# Changing a minibinder against Clostridioides difficile TcdA

The target is a fragment of TcdA, a toxin of Clostridioides difficile, and the binder is a 70-residue miniprotein.

Target sequence: MHHHHHHTGWVTIDGRRYYFEPNTAIGANGYKIIDNKNFYFRNGLPQIGVFKGPNGFEYFAPANTDANNIDGQAIRYQNRFLHLLGNIYYFGNNSKAVTGWQTINGNMYYFMPDTAMAAAGGLFEIDGVIYFFGVDGVKAPGIY

Starting binder: MELKVGKLYELKAKGTPPVIVRVLSEDKEDKAYYLKPENVKTPRQVTKFKLYKENIEKYPKKGISLVQIS

A model of the two together, with the target as the first chain:
């Protein structure tokens, strides 16, 4: 019985780089560290976005977003907002997205703990209290 | 200000989009109203909430408008 060749490691298929687990040849899923670079995979394909790793939320960025990073590599991203696909995040000095209540440049925000996305553009209930947030994530005055 | 049960109001604050809300009922014991937003567009926004009359009275000074539209 001839064994079919399985892809392992980094493999380019139709111009896209996939990563297949060495021991199973299955496309990688979830958070992985490969050659000291952090990735978040879905069926072998490195994902772009903000995803939770073991030490917090990281920004897995498009190629060449910070120096010469490759597609889906987590990058250094410090003390700044990220606006990505209609969602708002803020990264601290450790390059992790903040969660919970934060005061940034004199404005209050709430970053949801499960996604690190800012509450924005409407009314949100947080710990039993109603808050109103603008489209930029800034909490409006008052308790509702 | 007294809200009218069954009517629509526009709720707006500085820096926010307006939210269209319907007054569902009044809780006279708590001096509050229950409301429902009619135009929720983002996940995790409330679908029913309570506003206290004490807070509503402070809205003009806080830059919050709540205006009957129906």
């Amino acid at each position: 019985m001839h064994h079919h060749h399985h892809h392992t490691g980094w493999v380019t298929i139709d111009g896209r780089r996939y990563y297949f687990e060495p021991n199973t040849a299955i496309g990688a899923n979830g958070y992985k560290i490969i050659d000291n670079k952090n990735f978040y995979f879905r069926n072998g394909l490195p994902q772009i976005g903000v995803f939770k790793g073991p030490n917090g939320f990281e920004y897995f960025a498009p190629a060449n977003t910070d120096a010469n990073n490759i597609d889906g590599q987590a990058i250094r991203y410090q003390n700044r907002f990220l606006h990505l696909l209609g969602n708002i995040y803020y990264f601290g000095n450790n390059s992790k997205a903040v969660t919970g209540w934060q005061t940034i440049n004199g404005n209050m925000y709430y970053f949801m703990p499960d996604t690190a996305m800012a509450a924005a553009g409407g009314l949100f209930e947080i710990d039993g209290v109603i808050y109103f947030f603008g489209v930029d994530g800034v909490k409006a005055p008052g308790i509702y | 200000m007294e809200l009218k049960v069954g009517k629509l109001y526009e709720l707006k604050a500085k820096g926010t989009p307006p939210v269209i809300v319907r007054v569902l009922s009044e809780d006279k014991e708590d001096k509050a109203y229950y409301l429902k937003p009619e135009n929720v567009k983002t996940p995790r926004q409330v679908t029913k909430f309570k506003l206290y009359k004490e807070n509503i009275e402070k809205y003009p000074k806080k830059g919050i408008s709540l205006v009957q539209i129906s």

The site spans strands bearing Leu123, Phe124, Ile130 and Phe132, and loops that include Asp114 and the terminal Ile143 and Tyr144. Below, residues numbered above 100 are the target's, and all others are the binder's.

Nothing here is measured in a laboratory: structures are computed, and each effect is judged from the predicted interface. Each round modifies the incumbent, the best design so far, and is compared with it.

## Round 1

Tyrosine goes in place of Asn55 and phenylalanine in place of Tyr59, both in the binder's helix. Asn55 grazes Ile143 and Tyr144, while Tyr59 rests against Tyr144. The predicted effect is strongly negative. The variant has no reliable placement on the target, so contacts offer no explanation.

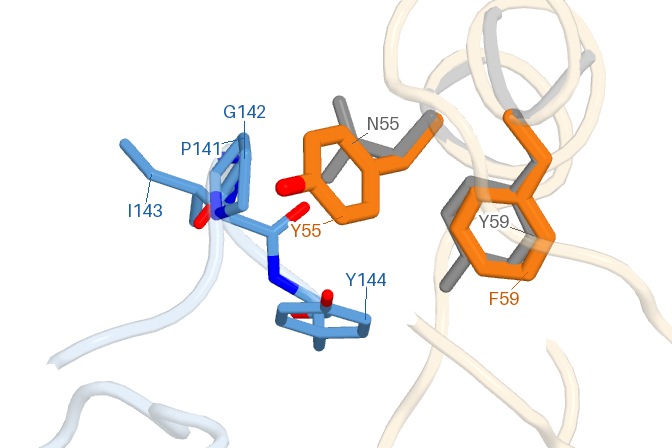
Tyr55 and Phe59 overlaid on the earlier pose near Ile143 and Tyr144, with old side chains gray, new ones orange and target residues blue. Each close-up shows one of several predicted models, with close polar atoms joined by dashes; the text goes by what most predictions agree on, which may be fewer bonds.

## Round 2

The same helix positions, beside Tyr144, take lysine in place of Asn55 and histidine in place of Tyr59. Predicted binding weakens greatly. Again the placement is uncertain, and neither change can be singled out.

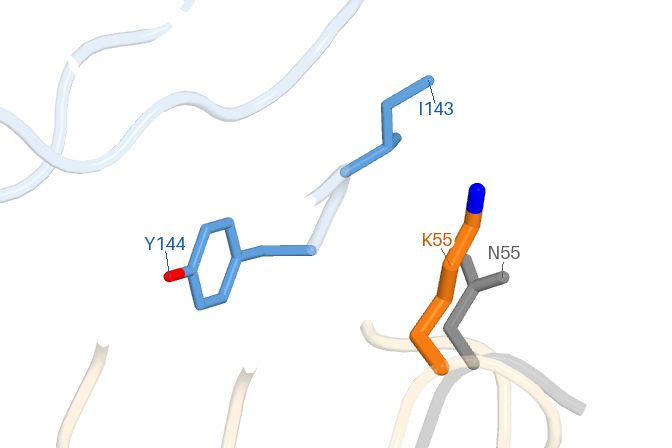
Lysine in place of Asn55, overlaid on the earlier pose near Ile143 and Tyr144.

## Round 3

Leucine goes in place of both Gln45 and Lys62. Gln45, in a loop, hydrogen-bonds to the Gly121 backbone and contacts Gly122 and Phe124; the helical Lys62 brushes Pro141. The pair is predicted to weaken binding sharply. No dependable complex emerges, perhaps because leucine's side chain cannot hydrogen-bond.

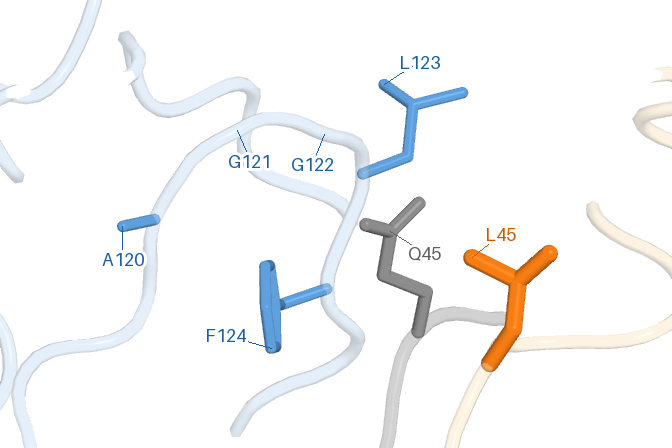
Leucine in place of Gln45, overlaid on the earlier pose beside Ala120 through Phe124.

## Round 4

This round puts glutamate in place of Pro17, a loop residue against Gly121 and Val135, and proline in place of Val19, a strand residue against Phe132. The predicted effect is strongly negative, with no trustworthy pose. Proline may disrupt the strand, and glutamate may suit its nonpolar surroundings poorly.

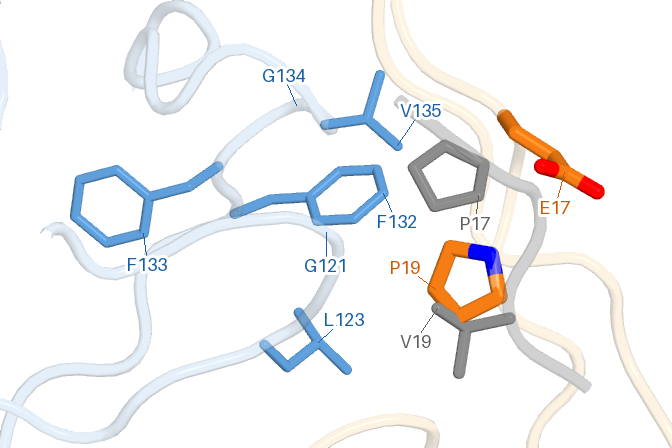
Glu17 and Pro19 with Gly121, Phe132 and Val135.

## Round 5

Aspartate goes in place of Asn55, which skims Ile143 and Tyr144, and phenylalanine in place of Tyr59, which contacts Tyr144. Predicted binding is much weaker. The binder's position is unresolved, leaving the cause open.

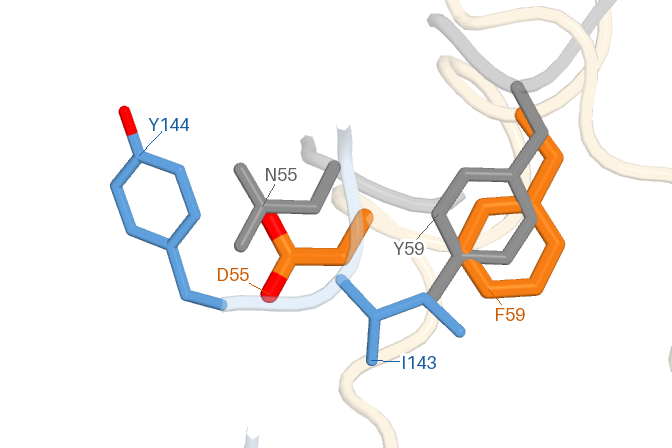
Asp55 and Phe59 with Ile143 and Tyr144.

## Round 6

The changes are tyrosine in place of Arg44 and arginine in place of Phe49. From its loop, Arg44 forms a salt bridge with Asp114 and lies against Met112 and Phe124; Phe49, on a strand, covers Leu123 and Ile130. A large weakening is predicted, without a credible pose. Losing the salt bridge or forcing a charge onto hydrophobic side chains could each be responsible.

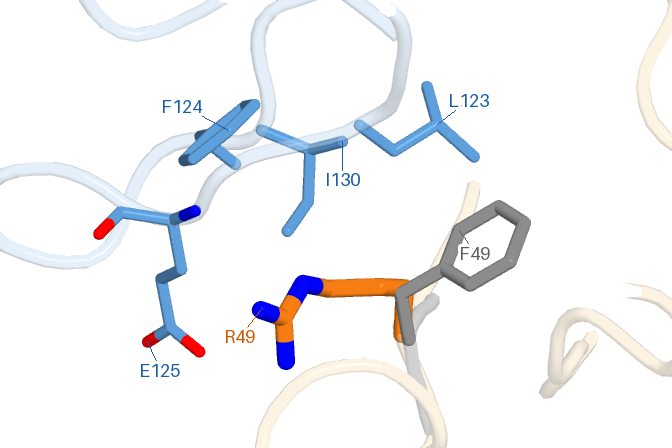
Arginine in place of Phe49, overlaid on the earlier pose near Leu123 and Ile130.

## Round 7

Valine goes in place of Pro37, a strand residue without lasting target contact, and tyrosine in place of Asn55, which grazes Ile143 and Tyr144. The pair is predicted to strengthen binding greatly and becomes the incumbent.

Tyr55 now lies against Tyr144, and Val37 brushes Leu123. Tyr59 leaves Tyr144 for Ile143, hydrogen-bonding to its backbone. Thr16 gains Phe133, Val46 gains Ile130 and Phe49 gains Ile143, while Leu11 loses Leu123 and Gln45 loses Gly122. Aromatic packing and a more regular strand may both help, but Tyr55 also appears in round 1 and cannot take the credit alone.

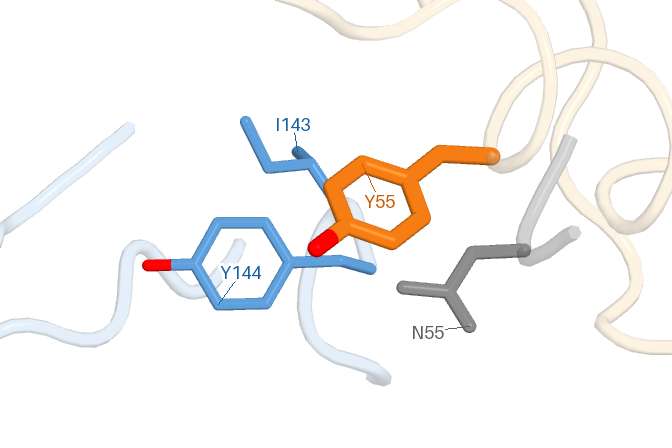
Tyrosine in place of Asn55, with Ile143 and Tyr144.

## Round 8

Histidine goes in place of Leu51, a strand residue just reaching Ile143, and leucine in place of Tyr55, the partner of Tyr144. The predicted effect is strongly negative. His51 makes no lasting contact, Leu55 meets Ile143 instead, and Tyr59 loses both its packing and its hydrogen bond there. The pair seems to unseat the helix from the target's tail.

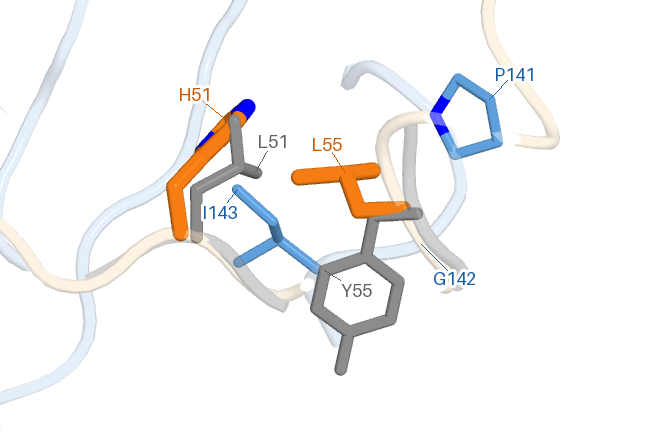
His51 and Leu55 near Pro141, Gly142 and Ile143, with the old binder overlaid on the new pose.

## Round 9

Two loops receive asparagine in place of Thr16 and glutamate in place of Arg44. Thr16 lies along Phe132, Phe133 and Gly134, and Arg44 pairs with Asp114. Predicted binding weakens sharply. Asn16 only skims those residues and Ala140; Glu44 retains Met112 and Phe124 but loses the salt bridge. Looser packing and repulsion from Asp114 are both plausible causes.

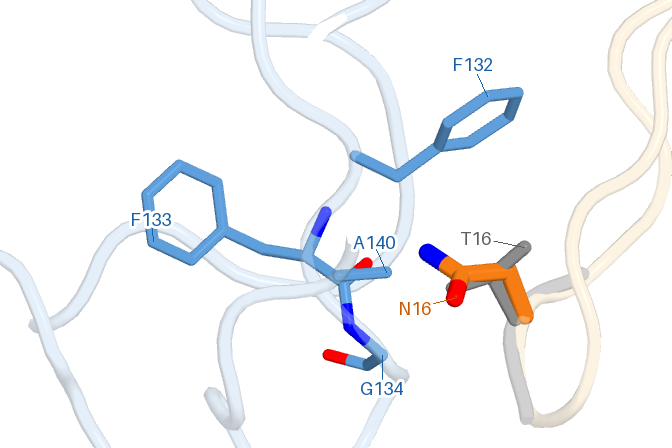
Asparagine in place of Thr16, with Phe132, Phe133, Gly134 and Ala140.

## Round 10

Serine goes in place of Thr42, a loop residue brushing Phe124, and phenylalanine in place of Tyr59, which contacts and hydrogen-bonds to Ile143. The predicted effect is neutral, and the incumbent stays. Ser42 still brushes Phe124, and Phe59 keeps the packing without the hydrogen bond, suggesting that the hydroxyl is dispensable here.

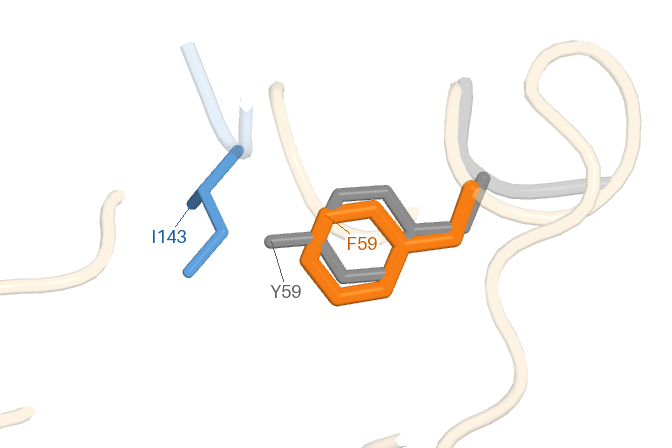
Phenylalanine in place of Tyr59, beside Ile143.

## Round 11

Glutamate in place of Asp30, in a loop clear of the target, accompanies phenylalanine in place of Tyr59, against Ile143. Predicted binding is essentially unchanged, so neither is kept. Glu30 makes no lasting contact, and the ring at 59 again appears sufficient.

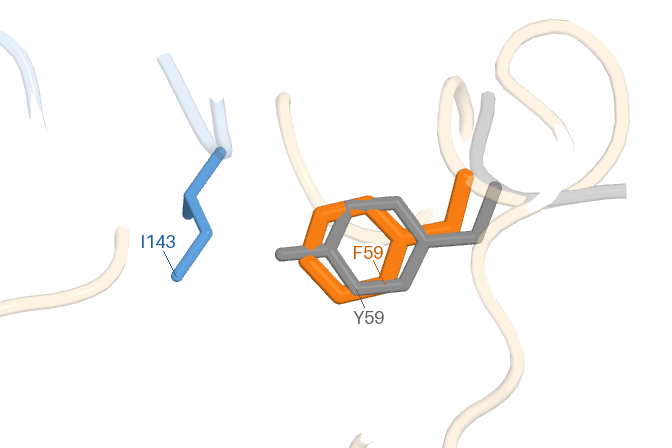
Phe59 replacing tyrosine next to Ile143.

## Round 12

Asparagine returns in place of Tyr55, against Tyr144, with leucine in place of Tyr59, against Ile143. The predicted effect is negative. Both keep their partners, but the hydrogen bond from 59 goes, Thr16 loses Phe133, and Ile64 gains Pro141 and Ile143. Smaller side chains probably cover the tail less well than two rings.

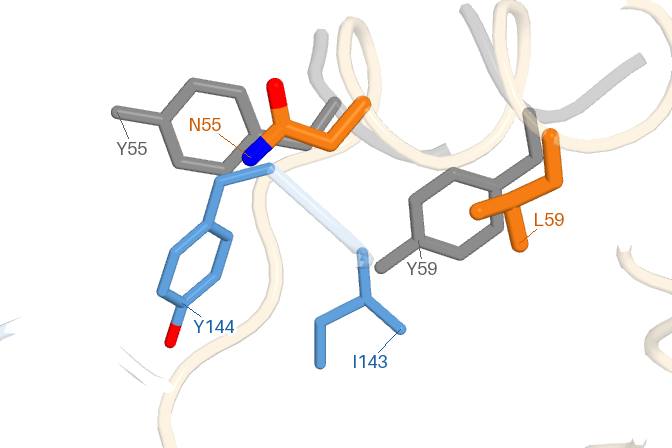
Asn55 and Leu59 with Ile143 and Tyr144.

## Round 13

Lysine goes in place of Thr47, a loop residue without persistent target contact, and phenylalanine in place of Tyr59, which meets Ile143. The pair is predicted to strengthen binding and becomes the incumbent. Phe59 keeps its packing, minus the hydrogen bond, and Lys47 finds no regular partner. Rounds 10 and 11 hint that the lysine matters, but it is never tested alone and the contacts do not explain the gain.

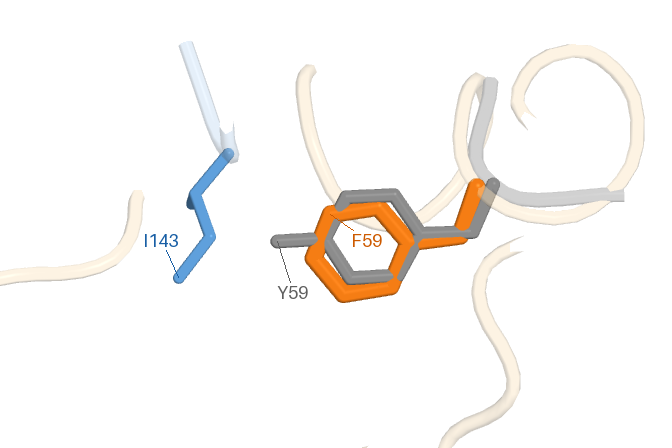
The change from Tyr59 to phenylalanine, with Ile143.

## Round 14

Serine goes in place of Lys62, which by now hydrogen-bonds to the backbone of Gly142 and Tyr144, and asparagine in place of Ile64, a strand residue against Phe132. A large weakening is predicted. Ser62 loses contact, Asn64 merely grazes Gly142 and Ile143, Thr16 loses Phe133 and Phe49 loses Ile143. Serine is probably too short, and asparagine too polar for Phe132.

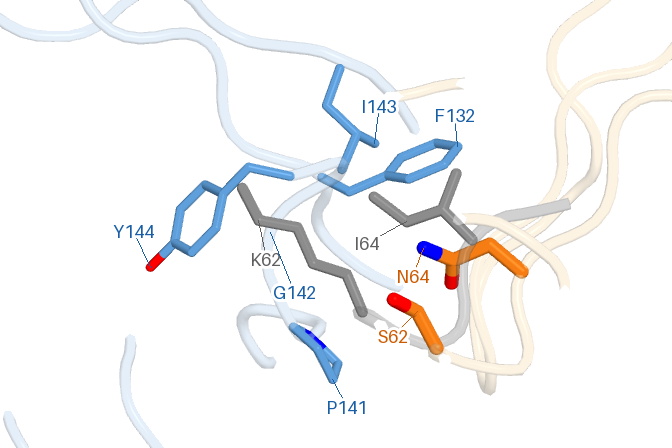
Ser62 and Asn64 with Phe132 and Pro141 through Tyr144.

## Round 15

This round has phenylalanine in place of Lys12, a strand residue skimming Phe132, and glutamate in place of Phe49, which contacts Leu123, Ile130 and Ile143. The predicted effect is strongly negative, and the pose is unreliable. As in round 6, a charge in this hydrophobic pocket is a likely problem.

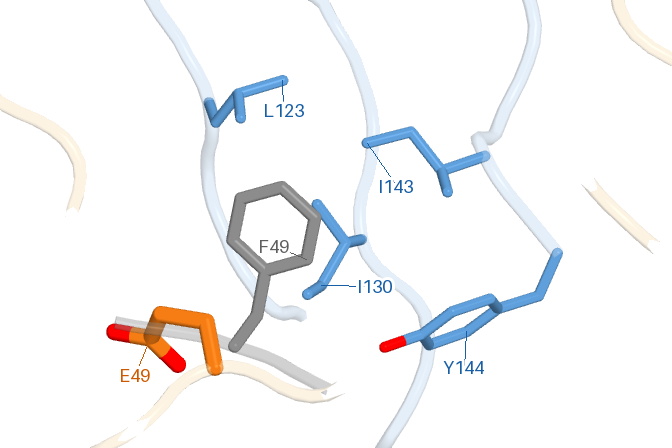
Glutamate in place of Phe49, overlaid on the earlier pose near Leu123, Ile130 and Ile143.

## Round 16

Valine goes in place of Phe49, among Leu123, Ile130 and Ile143, and serine in place of Lys62, bonded to the tail's backbone. Predicted binding is far weaker. Val49 reaches only Ile130, and Ser62 just brushes Pro141; Ile64 gains Ile143 while Thr16 loses Gly134. Both replacements look too small, though their shares cannot be separated.

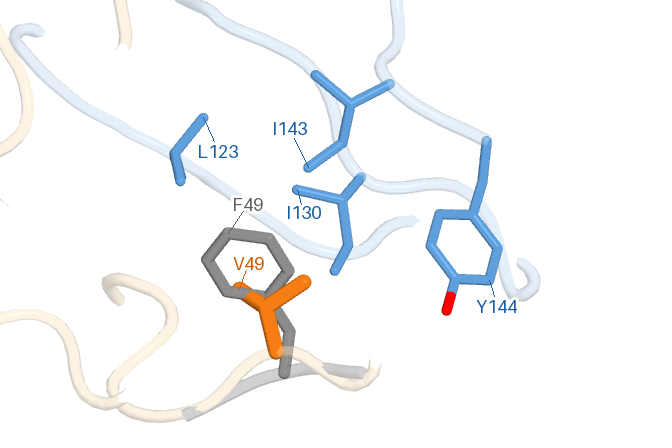
Valine in place of Phe49, with Leu123, Ile130 and Ile143.

## Round 17

The changes are valine in place of Ala13, a strand residue facing Phe132, and phenylalanine in place of Tyr55, against Tyr144. They are predicted to weaken binding. Both contacts survive, but Thr16 loses Phe133 and Pro17 loses Gly134. Added bulk at 13 may lift the neighbouring loop, or the hydroxyl at 55 may matter.

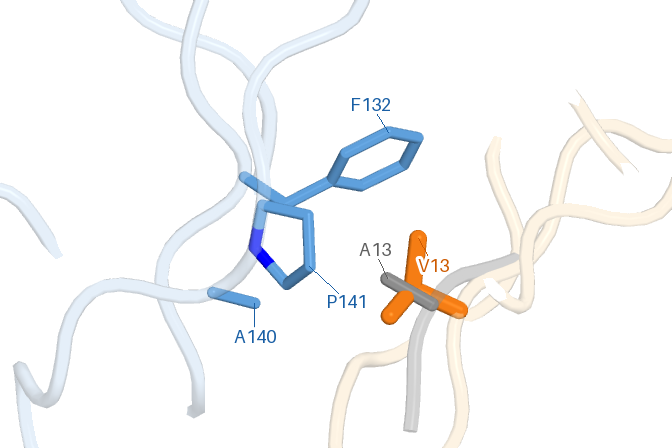
Valine in place of Ala13, with Phe132, Ala140 and Pro141.

## Round 18

Methionine goes in place of Ala13, against Phe132, and leucine in place of Tyr55, against Tyr144. The predicted effect is strongly negative. Met13 extends its contacts to Ala140 and Pro141, and Leu55 keeps Tyr144, yet Thr16 loses Phe133 and Ile64 loses Phe132. Methionine may crowd out its neighbours, though leucine at 55 also accompanies the loss in round 8.

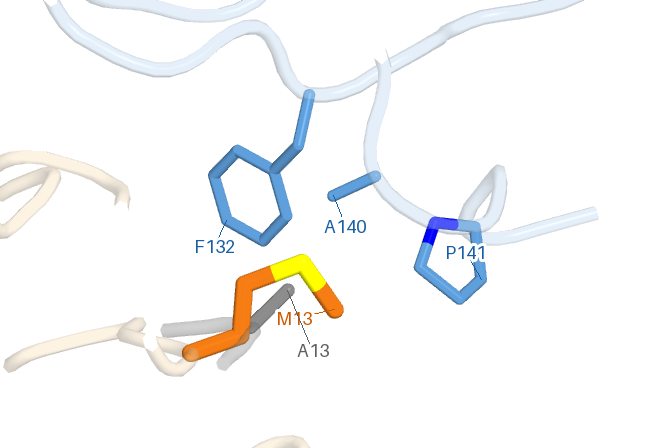
Methionine in place of Ala13, with Phe132, Ala140 and Pro141.

## What the target wants

The best design comes from round 13 and carries Val37, Lys47, Tyr55 and Phe59. Its interface is confidently modelled, and its predicted binding is far stronger than that of the start.

Final binder: MELKVGKLYELKAKGTPPVIVRVLSEDKEDKAYYLKVENVKTPRQVKKFKLYKEYIEKFPKKGISLVQIS

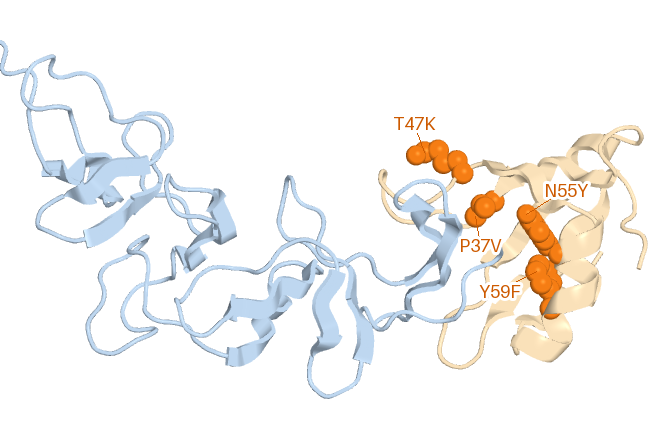
The final complex, with the target pale blue, the binder pale orange and side chains that differ from the start as orange spheres.

Because every change comes paired with another, preferences at single positions are inferences. The predictions favor a hydrophobic centre: a large aromatic at 49 spanning Leu123, Ile130 and Ile143, with Leu11, Val19, Ile64 and a small Ala13 around Phe132, and Thr16 and Pro17 fitting closely alongside. On one flank, Arg44 supplies a positive charge for Asp114, Gln45 hydrogen-bonds to the backbone of Ala120 and Gly121, and Val46 pairs backbone to backbone with Leu123. At the tail, they favor tyrosine at 55 against Tyr144, an aromatic ring at 59 against Ile143, and a long hydrogen-bond donor such as Lys62. Val37 and Lys47 belong to favored pairs despite little or no direct contact.

The predictions disfavor charged or small residues at 49, bulk at 13, loss of the positive charge at 44, proline at 19, and shorter side chains at 55 and 62.